Q: What is the target, and where is its site?

A: It is a bacterial DUF6429 domain-containing protein. The site combines largely hydrophobic helical surfaces with nearby strands and loops.

Q: The target sequence is: MNLPDELDHEKLAEVALAILSLTAMDDDYGVRVWKGMDWGLTEFLYEKGWIHDPKGKQKSMVLTEEGAKLAPEFMKKHFAK

The starting design, a 69-residue minibinder, is: SEREKHKALIVFFTGLIIQNMYDDAVKKVKAAGPGDGKKQRKAVDDFTRQATSLTRKVMVLLKKLDEQN

Backbone model:
């Protein structure tokens, strides 16, 4: 895991999922979002069960059911009044 | 401050995502080749639309974060 040690990794992951969800695209197979995060952070999101296997060569990835449910909740948690 | 750290992370993550969108557009332009201007234009237009949409949404988030007490 390549995340900086001085950052709160849990909070970072929640913010990352929220930001990724802004790129959400309708897909017949789920909610698809752009890749773009550091591989360490992406691997951490996978370990949390929020994204499906990100190892493919595609430039996008699919949120799990849990990831798709939590992303708007984290958006509200971190960015709503 | 924690708010300033949050804003810096948002900007950093947004930049990484936009870089990936740009890299994908470049690959699509190269794959289309010089003889297929419609596919090249579509790749550029898709990148522009996606990056602009993300930037607008991120600016809204940054403004909301500035309004929190």
């Amino acid at each position: 895991m390549n995340l900086p040690d001085e950052l709160d990794h849990e909070k970072l992951a929640e913010v990352a999922l929220a930001i990724l969800s802004l790129t959400a695209m309708d897909d017949d197979y789920g909610v698809r979002v752009w890749k773009g995060m550091d591989w360490g952070l992406t691997e951490f999101l996978y370990e949390k069960g929020w994204i499906h296997d990100p190892k493919g060569k595609q430039k996008s990835m699919v949120l799990t059911e849990e990831g798709a449910k939590l992303a708007p909740e984290f958006m509200k948690k971190h960015f709503a009044k | 401050s924690e708010r300033e750290k949050h804003k810096a992370l948002i900007v950093f993550f947004t930049g990484l995502i936009i870089q990936n969108m740009y890299d994908d557009a470049v690959k699509k332009v190269k794959a289309a080749g010089p003889g297929d201007g419609k596919k090249q234009r579509k790749a550029v237009d898709d990148f522009t639309r996606q990056a602009t949409s993300l930037t607008r949404k991120v600016m809204v988030l940054l403004k909301k974060l500035d309004e929190q007490n």

How are the candidates judged?

A: Each is compared with the reference, the best design so far. Every structure and binding outcome comes from computation, with nothing measured. The start, our first reference, has no reliably predicted bound pose.

Q: Does mutating binder His6 to Asn weaken or strengthen the grip on the target?

A: It greatly strengthens the predicted grip, and this candidate becomes the reference. The binder now settles into a defined pose, with Asn6, in its first helix, hydrogen bonding to target Lys11 and resting against target Phe79. The smaller amide may fit here more easily than a ring.

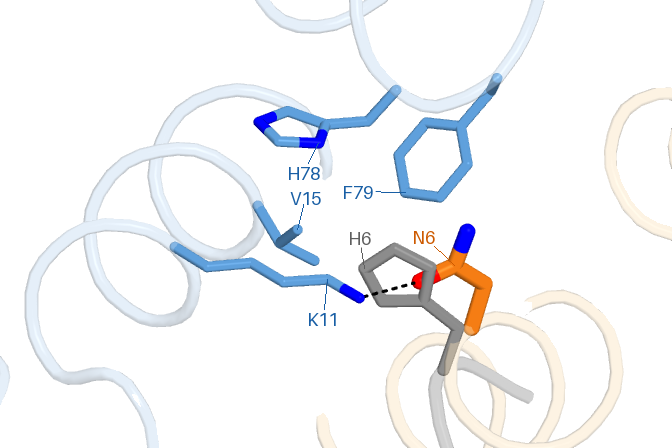
His6 to Asn, with the old side chain gray, the new one orange, and target Lys11, Val15, His78 and Phe79 blue. Here and below, any dashes link polar atoms that lie close in one sampled model; the discussion ignores those that don't recur across predictions.

Q: Is Phe13 to Trp an upgrade over the reference?

A: No, it is predicted to be a large downgrade. Phe13, in the first helix, nestles among target Val15, Ala16, Ile19, Met37 and Leu41. With Trp, the binder cannot be placed reliably, perhaps because the larger ring overfills this hydrophobic pocket.

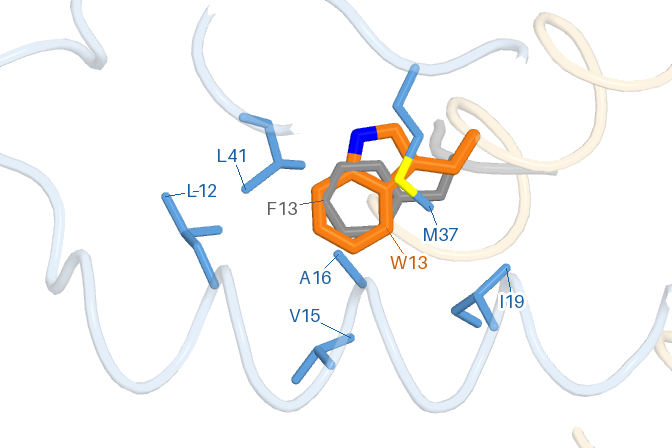
Phe13 to Trp, with target Val15, Ala16, Ile19, Met37 and Leu41.

Q: How does binding shift, if at all, with Phe13 to Ile?

A: Predicted binding shifts sharply downward, so Phe13 stays. Again no dependable pose emerges. Ile is hydrophobic too, which suggests that the pocket also needs the reach and flat shape of Phe.

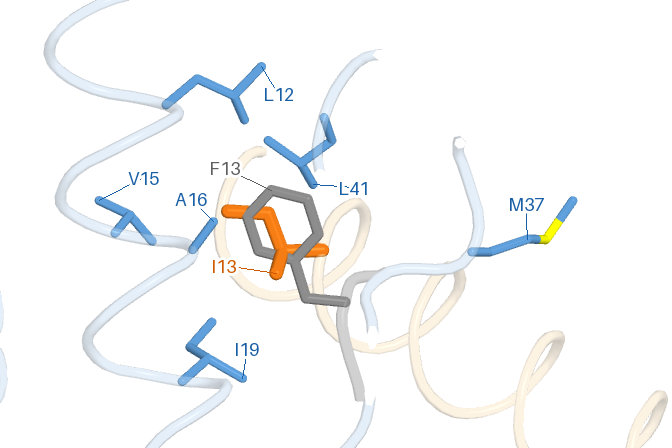
Phe13 to Ile, among target Val15, Ala16, Ile19, Met37 and Leu41.

Q: Do Asn6 to Ile and Leu61 to Val together loosen or tighten the grip?

A: They loosen the modelled grip, and neither is kept. Ile6 touches target Lys11 but gives up the hydrogen bond and the contact with target Phe79. In the second helix, Leu61 lies against target Met75 and Phe79, whereas the shorter Val reaches only Phe79. Binder Phe13 also loses target Val15 and Ile19. Either mutation could be responsible.

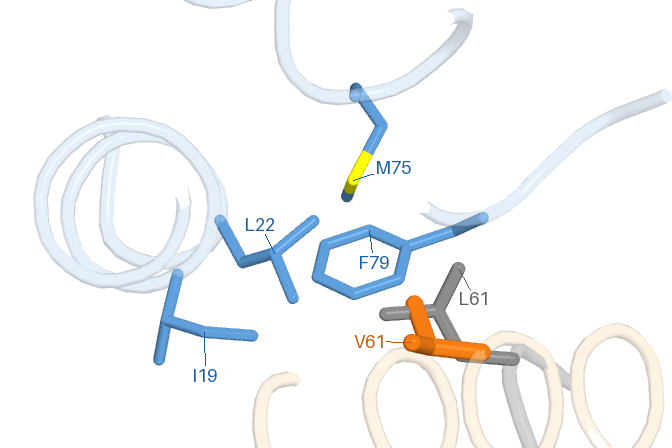
Leu61 to Val, beside target Ile19, Leu22, Met75 and Phe79.

Q: Is Asn6 to Leu an upgrade?

A: Yes, it is a predicted upgrade and the new reference. Leu6 trades Asn's contacts with target Lys11 and Phe79 for packing against Val15. Binder Ile10, Leu16 and Lys64 gain target Val15, Met37 and Phe79 respectively, while Phe13 loses target Val15, Ala16 and Ile19. The hydrogen bond seems dispensable, and the benefit may come from this broader repacking.

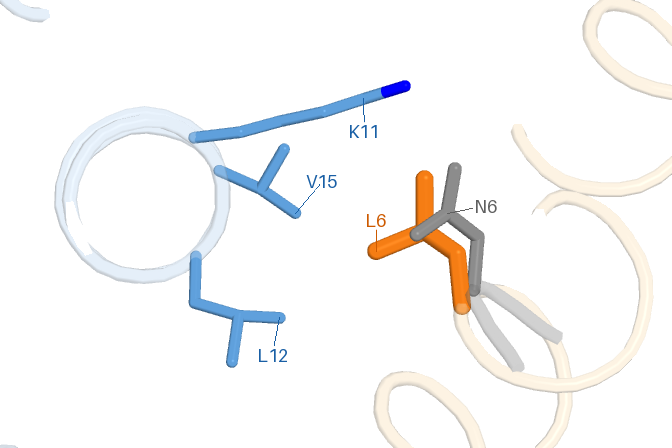
Asn6 to Leu, with the old binder laid onto the new pose, near target Lys11, Leu12 and Val15.

Q: Does binding shift with Leu16 to Phe?

A: It hardly shifts in the prediction, so the reference stands. Either side chain leans from the first helix onto target Met37. Binder Leu9 gains target Pro4 and Phe13 regains target Ala16, but Asn20 loses a hydrogen bond to the backbone of target Lys59. These changes may cancel.

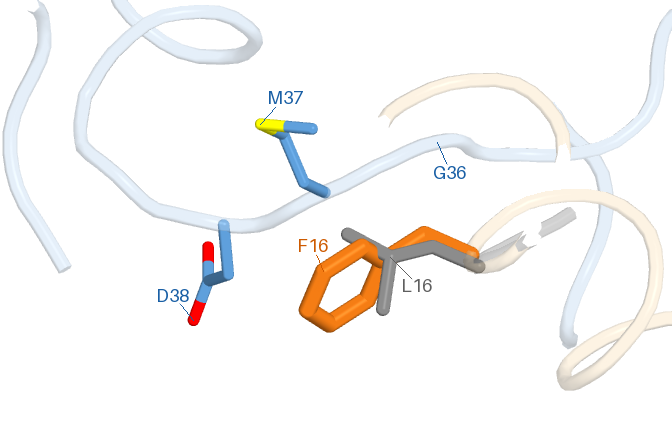
Leu16 to Phe, beside target Gly36, Met37 and Asp38.

Q: Do Leu16 to Ser and Lys64 to Ser weaken or strengthen the grip?

A: They strengthen the computed grip, and both enter the reference. Ser16 keeps the contact with target Met37, adds Gly36 and hydrogen bonds to the Met37 backbone, as a small polar residue can beside a loop. In the second helix, Ser64 only grazes target Phe79, where Lys packs. Binder Asn20 and Asp24 lose target Lys59. The new hydrogen bond may help, but neither mutation appears alone, so the credit belongs to the pair.

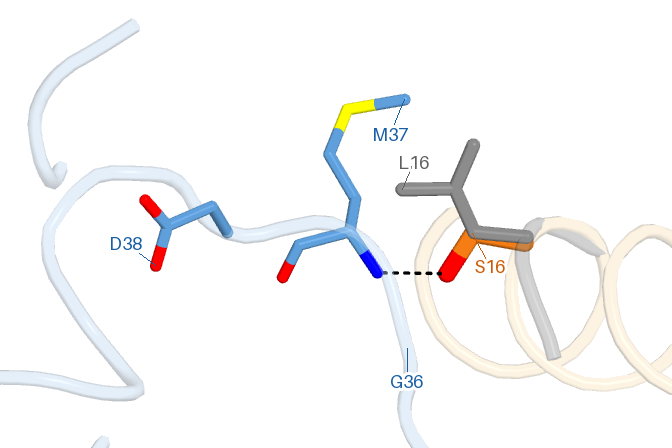
Leu16 to Ser, beside target Gly36, Met37 and Asp38.

Q: Is Leu9 to Asp an upgrade over that reference?

A: No, it is a steep predicted downgrade and is dropped. Leu9, in the first helix, touches target Pro4, Leu7, Leu12 and Trp39, while Asp retains only Leu12. Placing a charge among these nonpolar groups probably costs hydration as well as packing.

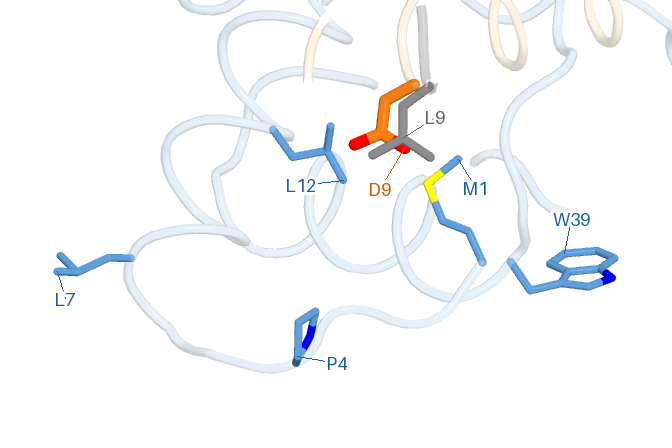
Leu9 to Asp, with target Pro4, Leu7, Leu12 and Trp39.

Q: How does binding respond to Lys27 to Asp?

A: Predicted binding stays about level, and the reference holds. Lys27, in the first helix, has no lasting target contact. Asp forms a salt bridge with target Lys59, which binder Asp23 now touches too. Such a bridge may gain little when water already satisfies both charges.

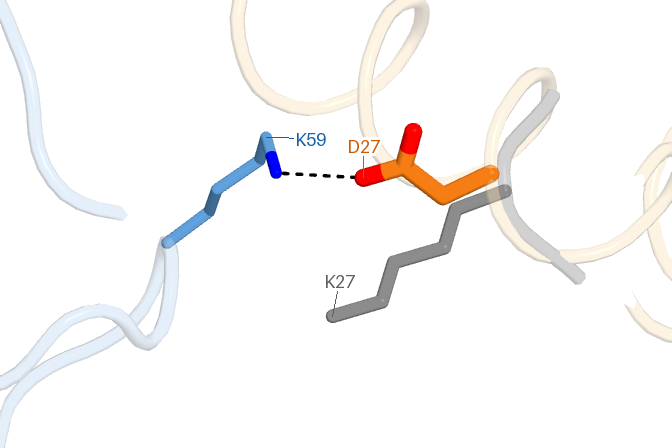
Lys27 to Asp, near target Lys59.

Q: Does Gln50 to Glu weaken or strengthen the grip?

A: Neither, the modelled grip is essentially unchanged, and Gln stays. From the second helix, Gln50 packs against target Trp34 and hydrogen bonds to it, while Glu only brushes it. Some first-helix contacts also disappear, so the contacts do not explain the even result.

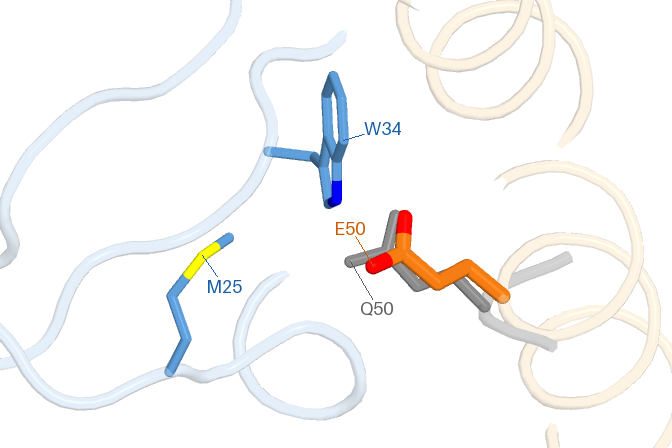
Gln50 to Glu, beside target Met25 and Trp34.

Q: Is Ile17 to Phe an upgrade?

A: No, it is a large downgrade in the prediction, so Ile remains. Ile17, in the first helix, sits against target Leu20 and Trp34. Phe keeps these and adds Thr23, Lys35, Gly36 and Met37, but binder Ile10, Phe12 and Phe13 lose target Val15, Met37 and Ala16 respectively. The ring may win its contacts by displacing its neighbours.

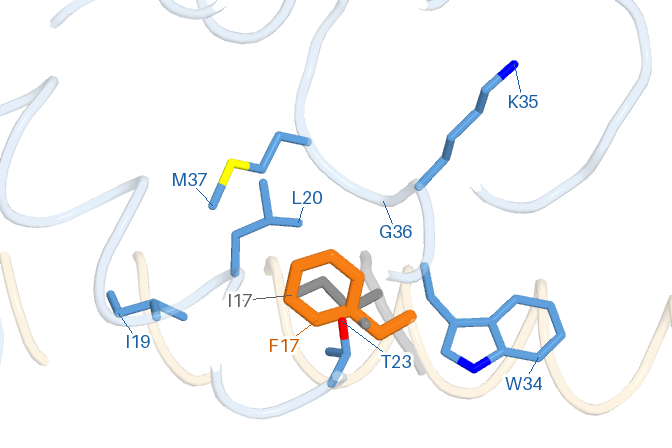
Ile17 to Phe, among target Leu20, Thr23, Trp34, Lys35, Gly36 and Met37.

Q: Which way, if any, does binding shift with Leu9 to Phe?

A: Predicted binding shifts upward, making this candidate the reference. Phe9 keeps target Leu12 and exchanges Pro4, Leu7 and Trp39 for Leu3 and Leu41. This hydrophobic patch apparently has room for a ring, which may fill it better.

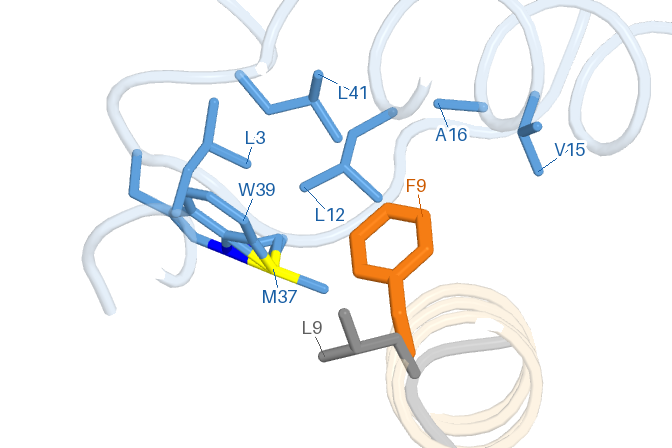
Leu9 to Phe, with target Leu3, Leu12, Trp39 and Leu41.

Q: Does Phe13 to Val loosen or tighten the grip?

A: It loosens the predicted grip and is not kept. In this reference, Phe13 touches target Ala16, Ile19, Leu20, Gly36 and Leu41, while Val reaches only Ile19. Binder Phe9 picks up target Ala16, but the pocket probably remains underfilled.

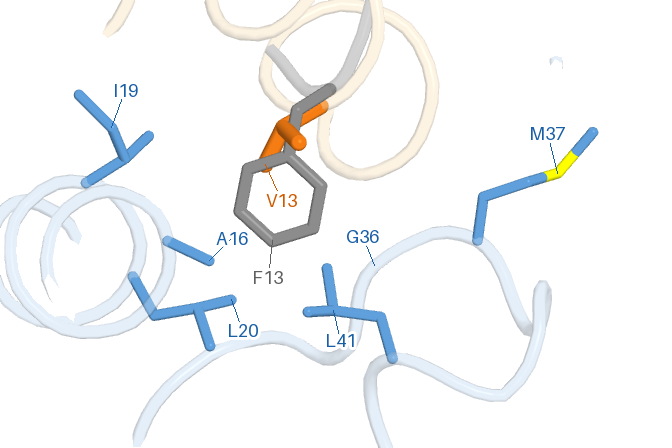
Phe13 to Val, among target Ala16, Ile19, Leu20, Gly36 and Leu41.

Q: With Phe9 in place, is Lys27 to Asp an upgrade?

A: No, it is a sideways move in predicted binding, and Lys stays. Lys27 just skims target Lys57, whereas Asp again bridges to target Lys59. That ion pair seems to add little in either background.

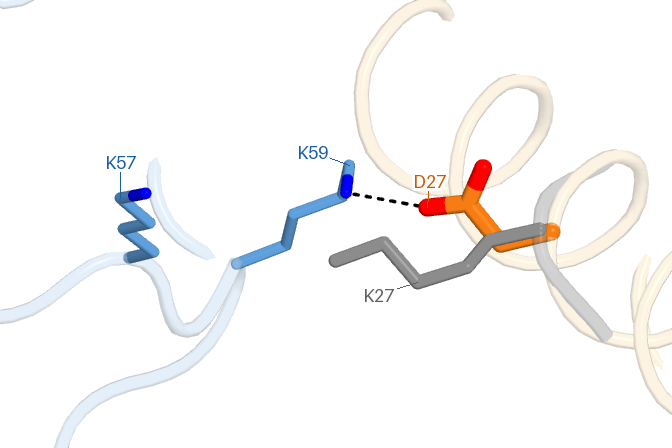
Lys27 to Asp, near target Lys57 and Lys59.

Q: How does binding shift, if at all, with Lys27 to His plus Glu67 to Asp?

A: Computed binding scarcely moves, and neither is carried forward. His27 loses the faint touch on target Lys57. Glu67, in the second helix, forms a salt bridge with target Lys81, while the shorter Asp finds no stable partner. That bridge also looks dispensable, though the pairing could mask individual effects.

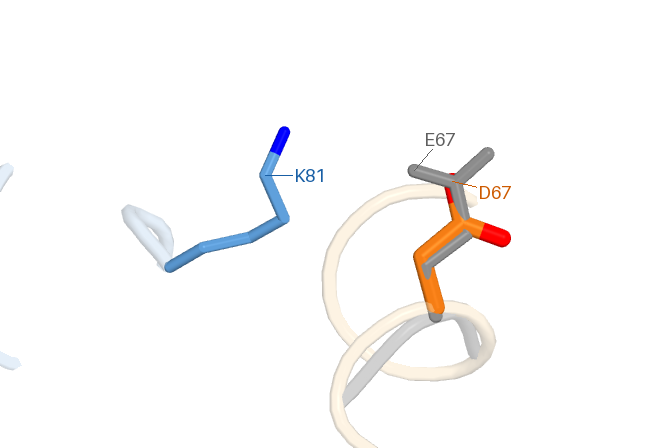
Glu67 to Asp, near target Lys81.

Q: Does Lys27 to Arg weaken or strengthen the grip?

A: Neither, the expected grip is about the same, so the reference stands. Lys hardly reaches target Lys57, and Arg makes no persistent contact, consistent with a tolerant position at the rim.

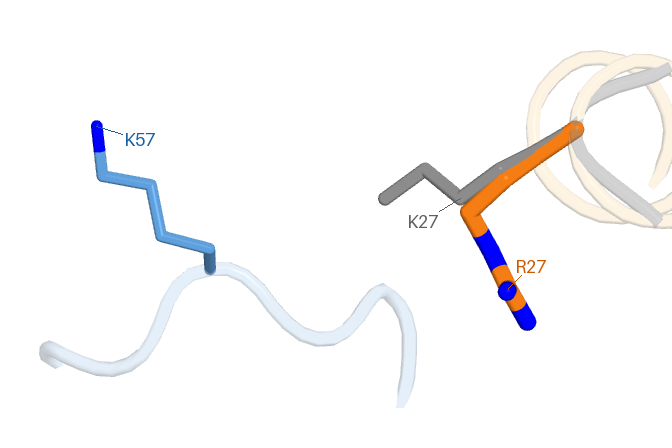
Lys27 to Arg, near target Lys57.

Q: Which candidate is best overall?

A: The one that carries His6 to Leu, Leu9 to Phe, Leu16 to Ser and Lys64 to Ser relative to the start. It is predicted to bind far better than the start, with a confidently modelled interface.

Its sequence is: SEREKLKAFIVFFTGSIIQNMYDDAVKKVKAAGPGDGKKQRKAVDDFTRQATSLTRKVMVLLKSLDEQN

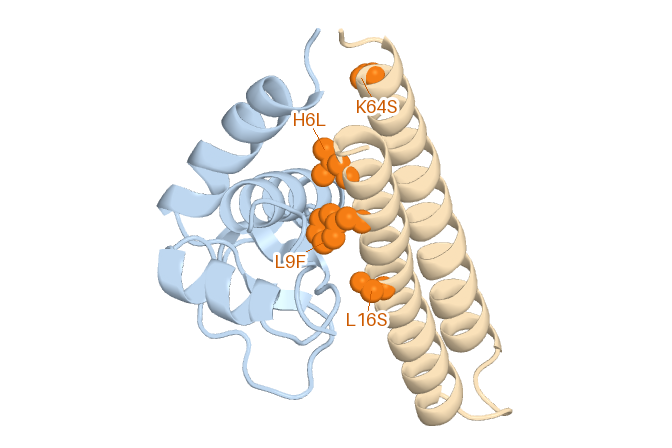
The whole final complex, with the target pale blue, the binder pale orange and the side chains that differ from the start as orange spheres.

Q: What does this target want from a binder?

A: The predictions favor a closely fitted hydrophobic face on the first helix. Leu6 meets target Val15; Phe9 meets target Leu3, Leu12 and Leu41; Ile10 meets target Val15, Ile19 and Phe79; Phe13 fills the pocket around target Ala16, Ile19 and Leu41; and Ile17 meets target Leu20 and Trp34. Alongside, the small polar Ser16 and Asn20 hydrogen bond to the target backbone from Lys35 to Met37, although the evidence for Ser16 comes only together with Ser64. On the second helix, Leu54 covers target Leu22 and Thr23, while Leu61 and Leu65 gather around target Phe79.

The predictions disfavor His at binder position 6, Asp at 9, Trp, Ile or Val at 13, Phe at 17, and Ile6 combined with Val61. They are largely indifferent to the changes tried at 27, 50 and 67, and favor well-sized nonpolar side chains in the core of the interface over added salt bridges at its edge.